Biochemist: The target is the co-chaperone DjlA N-terminal domain-containing protein, from bacteria.
Target sequence: MATTNDKEFRVKLETLSVSQQRQVAALFVQRVLGLSNDVRIKAALDMAMRADISDAELAVVSQAANTARVESYAQCGRDSDWNTQAGLFVAKAAVSCVRPDVEGQNLAWDAAMQVRVARTCEAASGDVTDHKEAEAQYAILDDFLSK
Starting binder, a minibinder of 94 residues: DDEEIEEEIIELFDELLNMLLKIIKLIRKSGGNSKELIKKLKDLFMKVIELFSEFESSTDFSEVSKKVKDVYLKFKEFLREAKKYLKKKKKKNQ

Structure prediction before any mutation:
């Protein structure tokens, strides 16, 4: 049954294993990858797609992604430059893909939120009032679950 | 009920994203130099998003929900004031 709202979306996300949450999160972040030119972002996505991540590998990539987030936050401008702010939220979404699993938290939902903020910041830089990112995320999840 | 509170907060999140884009459009439609207003809007938006992140990691939904609702109301008030400012500017230019 197709996902049409966030209540349904969150219920389906809760059925995912941690590995599946990372993979789905990476698919969400790929939609906005072009809003960042930091190579640590793509490295995080590549790690998130792996089924057999060791704790040591995860810790290294997670630290690199968090460093990218911190550097992006420092670069986020005070003026009307929404594109720099979009990049910050891409970095935050990448961190969600590779952070250690915490019971009670869903990595894919956190990434989904950050991606929607990144897309909203991009839209704010242009003349767009609706980007429909949530609907795109519903389609990605439904396609992932159909396999 | 924690589930009802969570659903309400998620709906506020979606409303905030939509309201931001609508007010950006109104500011640009005014045609003036609204850099000051856009900067204030950007700063407020970042604060609101940080509170939603705190909500997602919280075990005390009642306390964090109050903070989120308070900042949401402040965001709505800011939008109301921005609309008032834009109306005055439009009348002055006529």
């Amino acid at each position: 049954m197709a996902t049409t709202n966030d209540k349904e979306f969150r219920v389906k996300l809760e059925t995912l294993s941690v590995s599946q949450q990372r993979q789905v999160a990476a698919l969400f972040v790929q939609r906005v990858l072009g809003l960042s030119n930091d190579v640590r972002i793509k490295a995080a996505l590549d790690m998130a797609m792996r089924a057999d991540i060791s704790d040591a590998e995860l810790a290294v990539v997670s630290q690199a992604a968090n460093t990218a987030r911190v550097e992006s936050y420092a670069q986020c401008g005070r003026d009307s430059d929404w594109n720099t702010q979009a990049g910050l939220f891409v970095a935050k979404a990448a961190v969600s893909c590779v952070r250690p699993d915490v019971e009670g938290q869903n990595l894919a939902w956190d990434a989904a939120m950050q991606v929607r903020v990144a897309r909203t910041c991009e839209a704010a830089s242009g003349d767009v009032t609706d980007h429909k990112e949530a609907e795109a995320q519903y389609a990605i999840l439904d396609d992932f679950l159909s396999k | 009920d924690d589930e009802e509170i969570e659903e309400e907060i998620i709906e506020l999140f979606d409303e905030l994203l939509n309201m931001l884009l609508k007010i950006i459009k109104l500011i640009r439609k005014s045609g003036g130099n609204s850099k000051e207003l856009i900067k204030k809007l950007k700063d407020l938006f970042m604060k609101v998003i940080e509170l939603f992140s705190e909500f997602e990691s919280s075990t005390d939904f009642s306390e964090v929900s109050k903070k989120v609702k308070d900042v949401y109301l402040k965001f709505k008030e800011f939008l109301r004031e921005a609309k008032k400012y834009l109306k005055k500017k439009k009348k002055k230019n006529q």
Everything we discuss is computed: the structures are modelled, and "better" or "worse" reflects how a prediction model scores the interface, not a binding assay. The first design has one replacement, I10→T, in the binder's helix 1. I10 lies against D6, R10 and W109 of the target. What happens?

Structural biologist: It ranks better than the starting binder and becomes the running best. T10 still touches the target's D6 and W109, and it adds a hydrogen bond to R10. The likely reason is polarity: two of the three target neighbors are charged, and threonine can interact with them in a way isoleucine cannot.

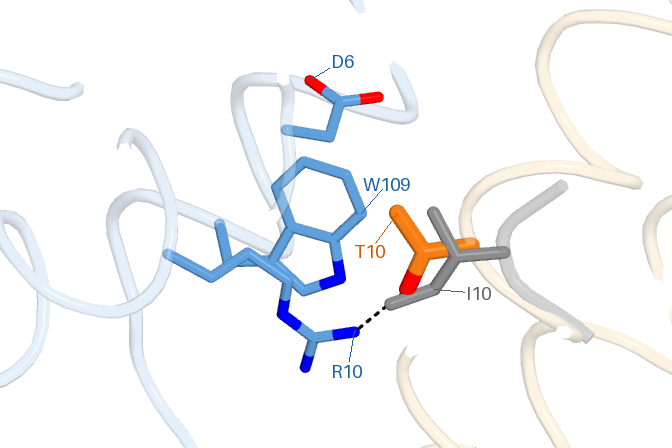
Close-up of I10→T, with the old binder side chain in gray, the new one in orange and the target's D6, R10 and W109 in blue. Throughout, dashed lines are the polar contacts of just the one model drawn; a bond that most other predictions lack is treated as absent in the text.

Biochemist: Next, three replacements together on that design: L21→I and K25→Q in helix 1, and E56→L in helix 2. L21 touches the target's T120, A123, A124 and T129, and K25 touches T129. E56 forms a salt bridge with R10 and a hydrogen bond to W109, and it touches M113, though it also sits near the like-charged D110.

Structural biologist: The calculation disfavors this strongly, and the running best stays as it was. The model finds no binding arrangement it can trust, so there are no new contacts to interpret. With three positions changed at once, the loss can't be assigned to any one of them.

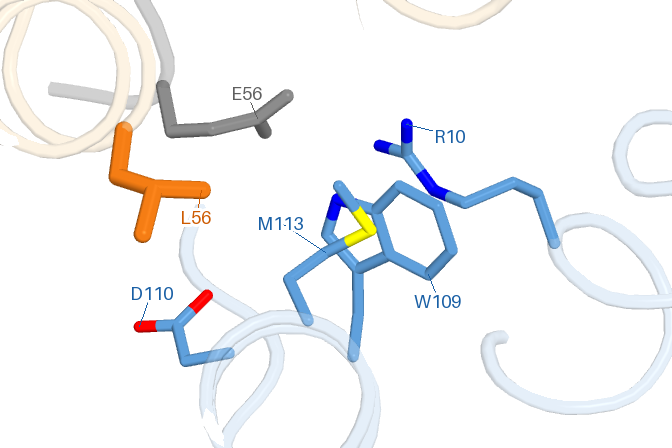
Close-up of E56→L, with the target's R10, W109, D110 and M113.

Biochemist: Then take L21→I alone. The leucine has the same four target neighbors: T120, A123, A124 and T129.

Structural biologist: That ranks worse and is not carried forward. I21 keeps only T120, and elsewhere the binder's E56 loses its contact with M113. Leucine and isoleucine are equal in size and similarly nonpolar, so the difference probably lies in their shape, at least in this version of the binder.

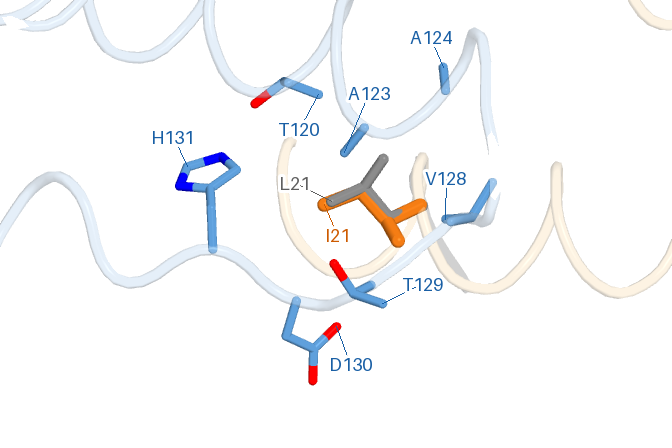
Close-up of L21→I, with the target's T120, A123, A124, V128, T129, D130 and H131.

Biochemist: Another set of three: F13→Y and L21→M in helix 1, with F45→N in helix 2. F13 touches the target's M113 and V117, F45 touches V117, and L21 has the neighbors we just listed.

Structural biologist: A large predicted loss, so none of the three is kept. Once more the model can't place the binder with confidence. Asparagine would put a polar group beside the nonpolar V117, which may contribute, but the design doesn't separate that from the other two changes.

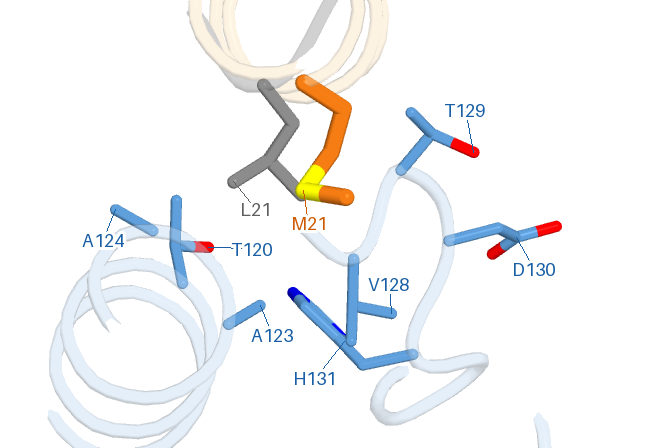
Close-up of L21→M, the variant laid onto the earlier design's pose, with the target's T120, A123, A124, V128, T129, D130 and H131.

Biochemist: What about E56→L by itself? The glutamate pairs with R10, hydrogen-bonds to W109, touches M113 and sits near D110.

Structural biologist: By itself it ranks worse, and E56 stays. L56 keeps the M113 contact but loses both the salt bridge and the hydrogen bond. The backbone of the binder's S57 gains a hydrogen bond to the target's Q105. The probable cause is the missing negative charge opposite R10, which seems to matter more than relief from D110.

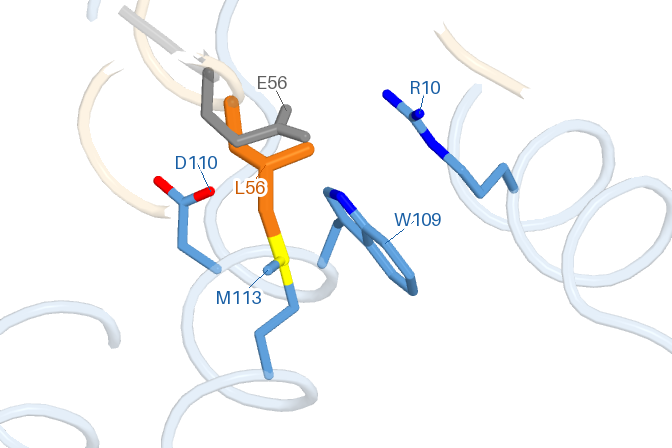
Close-up of E56→L, with the target's R10, W109, D110 and M113.

Biochemist: Now F52→L in helix 2. F52 has no steady contact with the target.

Structural biologist: The ranking hardly moves, so the running best is unchanged. L52 has no steady target contact either, which fits a position at the margin of the interface. There are small shifts elsewhere: E7 and T10 of the binder lose their contacts with K7 and W109, D14 is no longer close to the like-charged D6, and the S57 backbone again bonds to Q105.

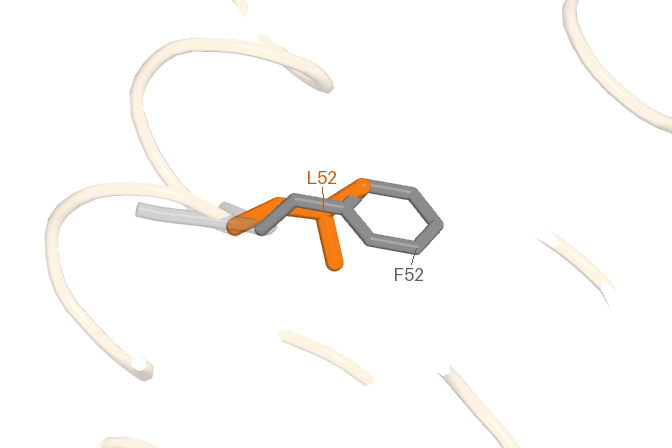
Close-up of F52→L, where no target residue is close enough to be drawn.

Biochemist: Back to helix 1 for L17→Q. In the running best, L17 rests against R116 and T120 of the target.

Structural biologist: This falls far below the running best and is dropped. No dependable pose comes out, so the fate of those two contacts is unknown. Exchanging a nonpolar side chain for a polar one in the middle of the interface is a plausible cause.

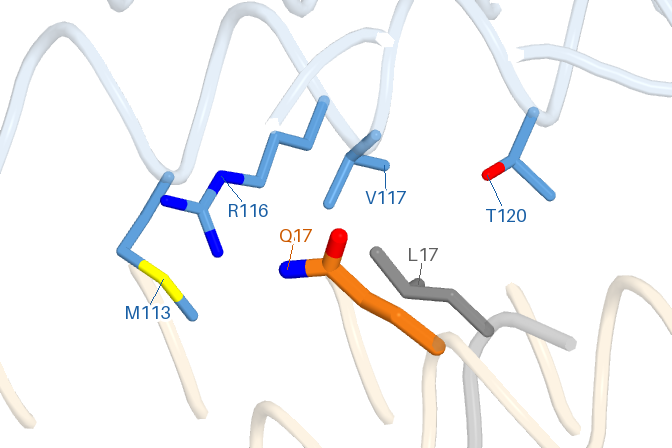
Close-up of L17→Q, with the target's M113, R116, V117 and T120.

Biochemist: Next is S53→D in helix 2, where the serine only grazes the target's Q114.

Structural biologist: The calculation sees no real difference, so the replacement is not adopted. Yet D53 does find partners: a salt bridge with K92 and a hydrogen bond to Q114, while the binder's M46 now reaches L88. The contacts don't explain why these additions bring no predicted gain.

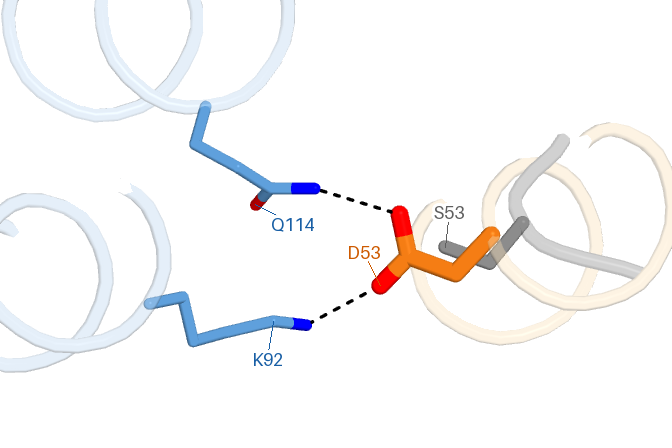
Close-up of S53→D, with the target's K92 and Q114.

Biochemist: And E6→P, near the start of helix 1? E6 touches the target's R10 and forms a salt bridge with it.

Structural biologist: It ranks worse, so E6 remains for now. P6 has no steady contact with the target, and T10 loses its contact with W109. Uncharged proline can't pair with R10, which may be part of the loss.

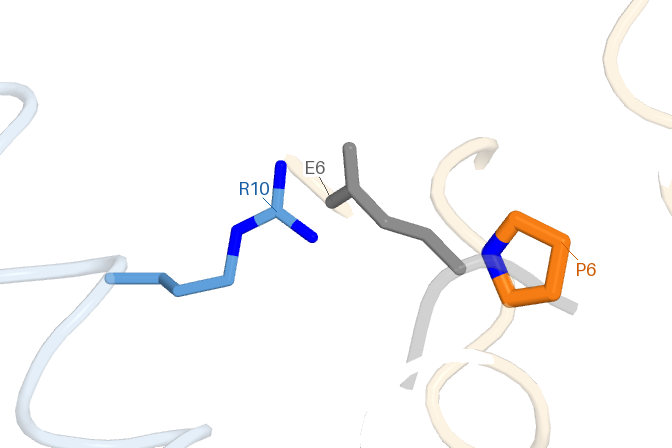
Close-up of E6→P, with the target's R10.

Biochemist: Now a combination: E6→K, L21→I and S53→D. As before, E6 pairs with R10, L21 touches T120, A123, A124 and T129, and S53 only brushes Q114.

Structural biologist: Together they rank better, and all three are carried forward in a new running best. K6 makes only slight contact with the target's R10 and G104. I21 touches T120 and A123, and D53 again pairs with K92 and bonds to Q114. L20 and M46 of the binder gain contacts with T120 and L88.

Biochemist: Which of the three deserves the credit?

Structural biologist: That can't be settled. L21→I alone ranked worse, S53→D alone made no difference, and E6→K has not been tried alone. The lysine may help, or the three may depend on one another. The contacts don't decide it, since E6→K actually gives up a salt bridge.

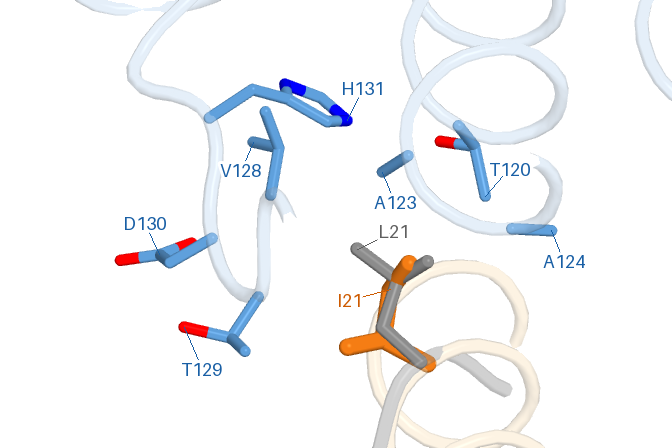
Close-up of L21→I, with the target's T120, A123, A124, V128, T129, D130 and H131.

Biochemist: On this new design, I24→M in helix 1. I24 sits against W82 and A124 of the target.

Structural biologist: A predicted gain, and M24 joins the running best. It keeps W82 and A124 and adds V128. Around it, the binder's I21 reaches A124 and L41 reaches W82, while R28 loses a hydrogen bond to the backbone of A124. Methionine is longer than isoleucine and still nonpolar, which probably lets it cover more of this nonpolar patch.

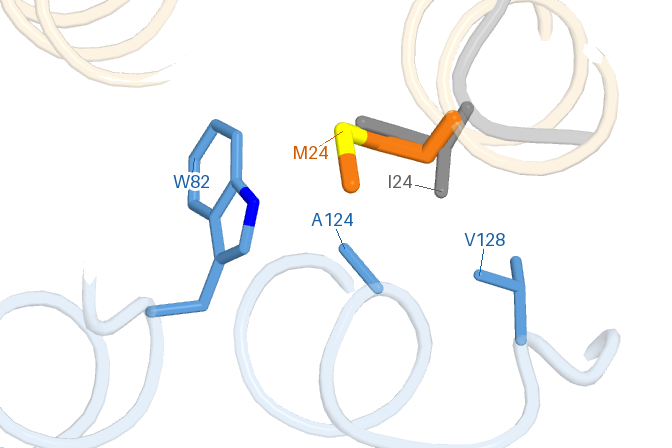
Close-up of I24→M, with the target's W82, A124 and V128.

Biochemist: Three more at once: L17→M in helix 1, with L41→E and K42→H in helix 2. L17 touches R116 and T120, and L41 touches W82. K42 is busier: its side chain forms a salt bridge with D79, hydrogen-bonds to the backbone of D79 and D81, and touches S80, D81, W82 and Q85. Its own backbone also bonds to Q85.

Structural biologist: The set ranks far worse and is rejected. The model offers no reliable pose, so the new side chains can't be read. Histidine is shorter than lysine and mostly uncharged at neutral pH, so it is likely a poorer partner for D79, but the other two changes could matter as much.

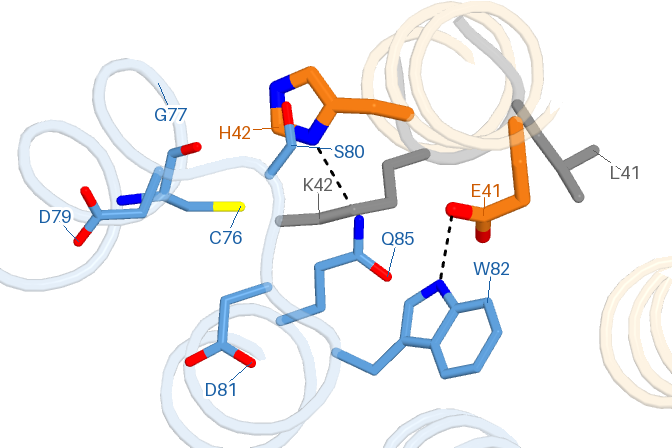
Close-up of K42→H and L41→E, with the target's C76, G77, D79, S80, D81, W82 and Q85.

Biochemist: Now K25→Q alone. In the running best, K25 touches V128 and forms a salt bridge with D130, both in a loop of the target.

Structural biologist: Disfavored by the calculation, so K25 stays. Q25 hydrogen-bonds to the backbone of T129 but loses V128 and D130. Nearby, I21 of the binder loses A124 and V128, and F13 loses R116. R28 regains its bond to the A124 backbone, while K6 and D14 come close to the like-charged R10 and D6. The simplest inference is that neutral glutamine can't replace lysine's charge opposite D130.

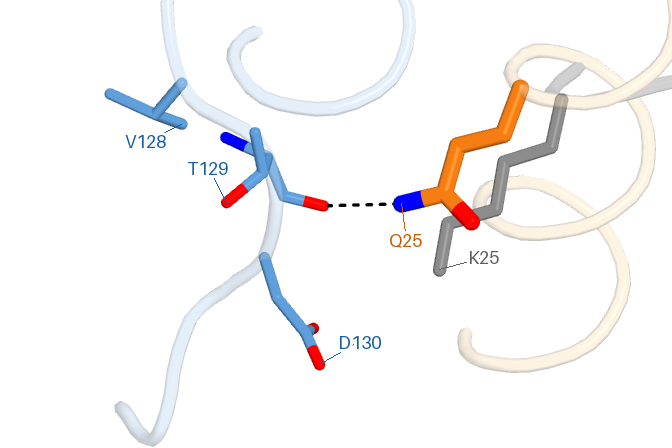
Close-up of K25→Q, with the target's V128, T129 and D130.

Biochemist: The same K25→Q, now accompanied by E7→D and D14→N, all in helix 1. E7 touches the target's K7 and pairs with it, D14 has no steady contact, and K25 has the partners just described.

Structural biologist: This ranks worse too, and nothing is carried forward. D7 still touches K7 but pairs with R10 instead, and N14 gains hydrogen bonds to D6 and R116. Q25 has no steady contact, and F13 and I21 lose the same contacts as before. K25→Q is unfavorable alone, so it probably contributes here. The effects of the other two can't be separated.

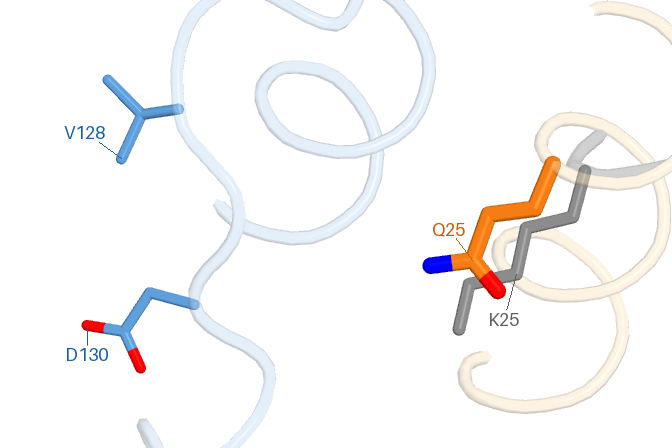
Close-up of K25→Q, with the target's V128 and D130.

Biochemist: L17→Q returns, this time on the current running best. L17 still touches R116 and T120.

Structural biologist: It ranks worse, and the leucine is retained. This time there is a pose to read: Q17 touches T120 and hydrogen-bonds to it, but R116 is lost. E7 loses its salt bridge with K7, and T10 loses its contact with D6 and its bond to R10. K25 and R28 pick up a few contacts around A124, G126 and T129. One added hydrogen bond apparently doesn't repay the loss of a nonpolar side chain here.

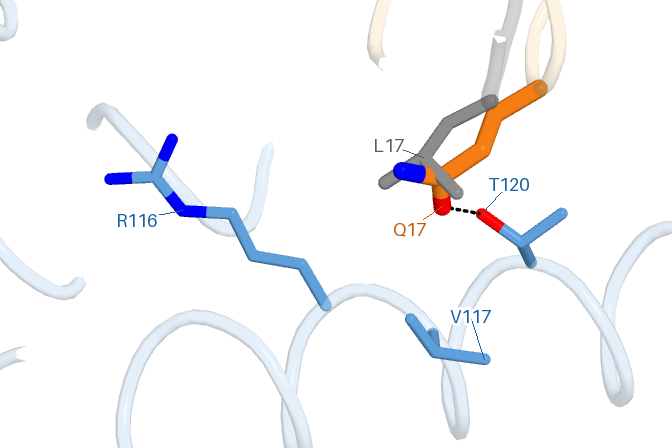
Close-up of L17→Q, with the target's R116, V117 and T120.

Biochemist: Consider F13→Y, L17→I and L20→I together in helix 1. F13 touches M113, R116 and V117, L17 touches R116 and T120, and L20 touches W82 and T120.

Structural biologist: A large predicted loss, and the running best stands. Y13 keeps M113 and V117 but not R116, while I17 and I20 each keep only T120, so L20's contact with W82 is gone. E7 also lets go of K7, and I21 of A123. The thinner nonpolar contact probably contributes, though no single replacement can be blamed.

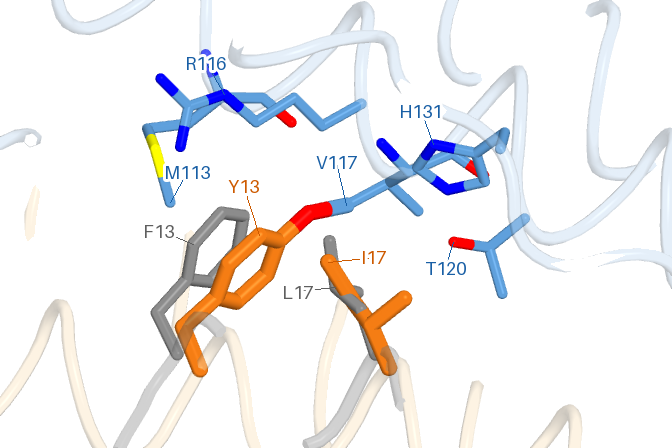
Close-up of F13→Y and L17→I, with the target's M113, R116, V117, T120 and H131.

Biochemist: F52→L comes up again on the current design, where F52 makes slight contact with the target's M113.

Structural biologist: Now it ranks far worse, although it was neutral in the earlier background, so F52 stays. L52 actually touches more of the target, namely F89 and Q114. Elsewhere, F13 loses R116, L20 loses T120 and K42 loses its bond to the D81 backbone, while D14 gains a salt bridge with R116. These shifts don't explain so large a drop.

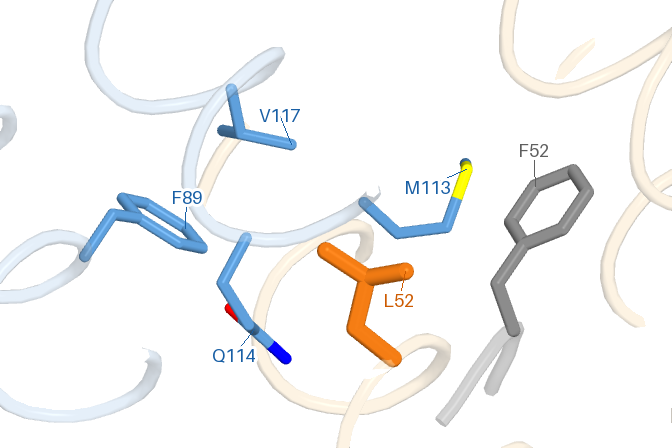
Close-up of F52→L, with the target's F89, M113, Q114 and V117.

Biochemist: Next, E7→S in helix 1 with E50→L and E56→D in helix 2. E7 pairs with K7, and E50 only grazes Y73. E56 pairs with R10, bonds to W109, touches W109 and M113, and sits near D110.

Structural biologist: Strongly disfavored, and all three are discarded. S7 loses K7 and only brushes R10, while L50 grazes Y73 as before. D56 pairs with K92 and bonds to Q114, but it gives up R10 and W109 and remains near D110. F13 also loses R116 and V117. Aspartate is shorter than glutamate, which may be why it doesn't keep E56's partners, but the three effects are mixed.

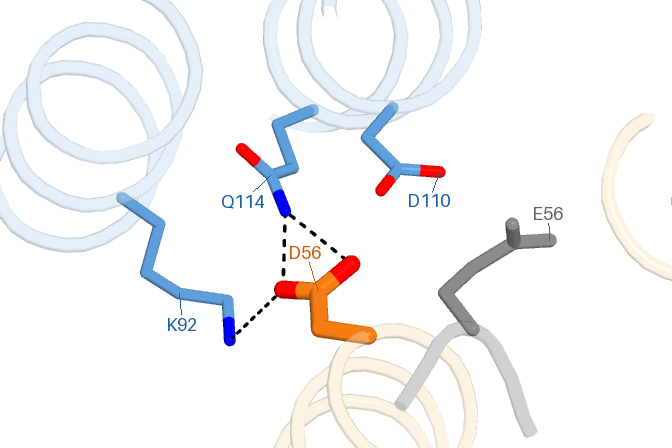
Close-up of E56→D, the old binder laid onto the new pose, with the target's K92, D110 and Q114.

Biochemist: Which design is the overall best, then?

Structural biologist: The one completed by I24→M. It carries E6→K, I10→T, L21→I, I24→M and S53→D, and it ranks far better than the starting binder, with a confidently predicted interface.
Final binder sequence: DDEEIKEEITELFDELLNMLIKIMKLIRKSGGNSKELIKKLKDLFMKVIELFDEFESSTDFSEVSKKVKDVYLKFKEFLREAKKYLKKKKKKNQ

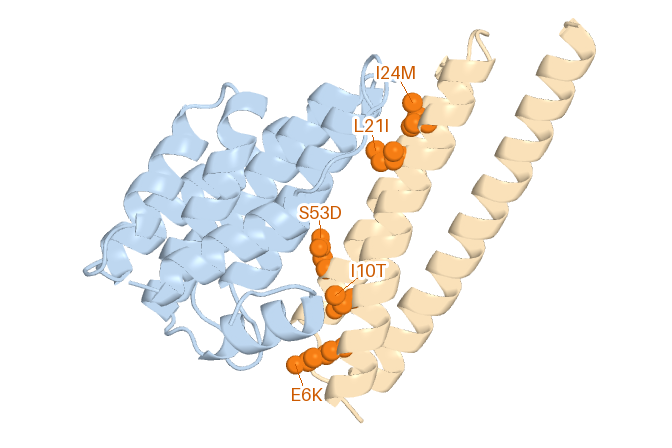
The whole final complex, with the target in pale blue, the binder in pale orange and the side chains that differ from the start as orange spheres.

Biochemist: So what does this target want from a binder?

Structural biologist: The predictions favor a nonpolar stripe along helix 1, at F13, L17, L20, I21 and M24, facing the target's W82, M113, V117, T120, A123, A124 and V128. Position 17 should stay nonpolar: glutamine ranks worse in both backgrounds. At 24, methionine is favored over isoleucine. At 21, leucine beats isoleucine in one background, yet isoleucine sits in the best design, so that choice depends on its surroundings. Helix 2 adds I38, L41, F45, M46 and I49 against W82, V117, F89 and their neighbors.

Around that stripe, charges should be matched. Glutamate at 56 suits R10 and W109, and losing its charge is predicted to cost. Lysine at 25 suits D130, and glutamine there is disfavored. E7 opposite K7 and K42 opposite D79 look valuable too, but they were changed only alongside other positions. Threonine at 10 is favored between D6, R10 and W109.

Some points stay open. Aspartate at 53 pairs with K92 but brings no predicted gain alone, and lysine at 6 is supported only as part of a set. F52 is best left in place in the final background, for reasons the contacts don't reveal. Above all, the predictions advise against polar side chains in the nonpolar stripe, against neutralizing the charges at 25 and 56, and against assuming that an added contact means a better binder.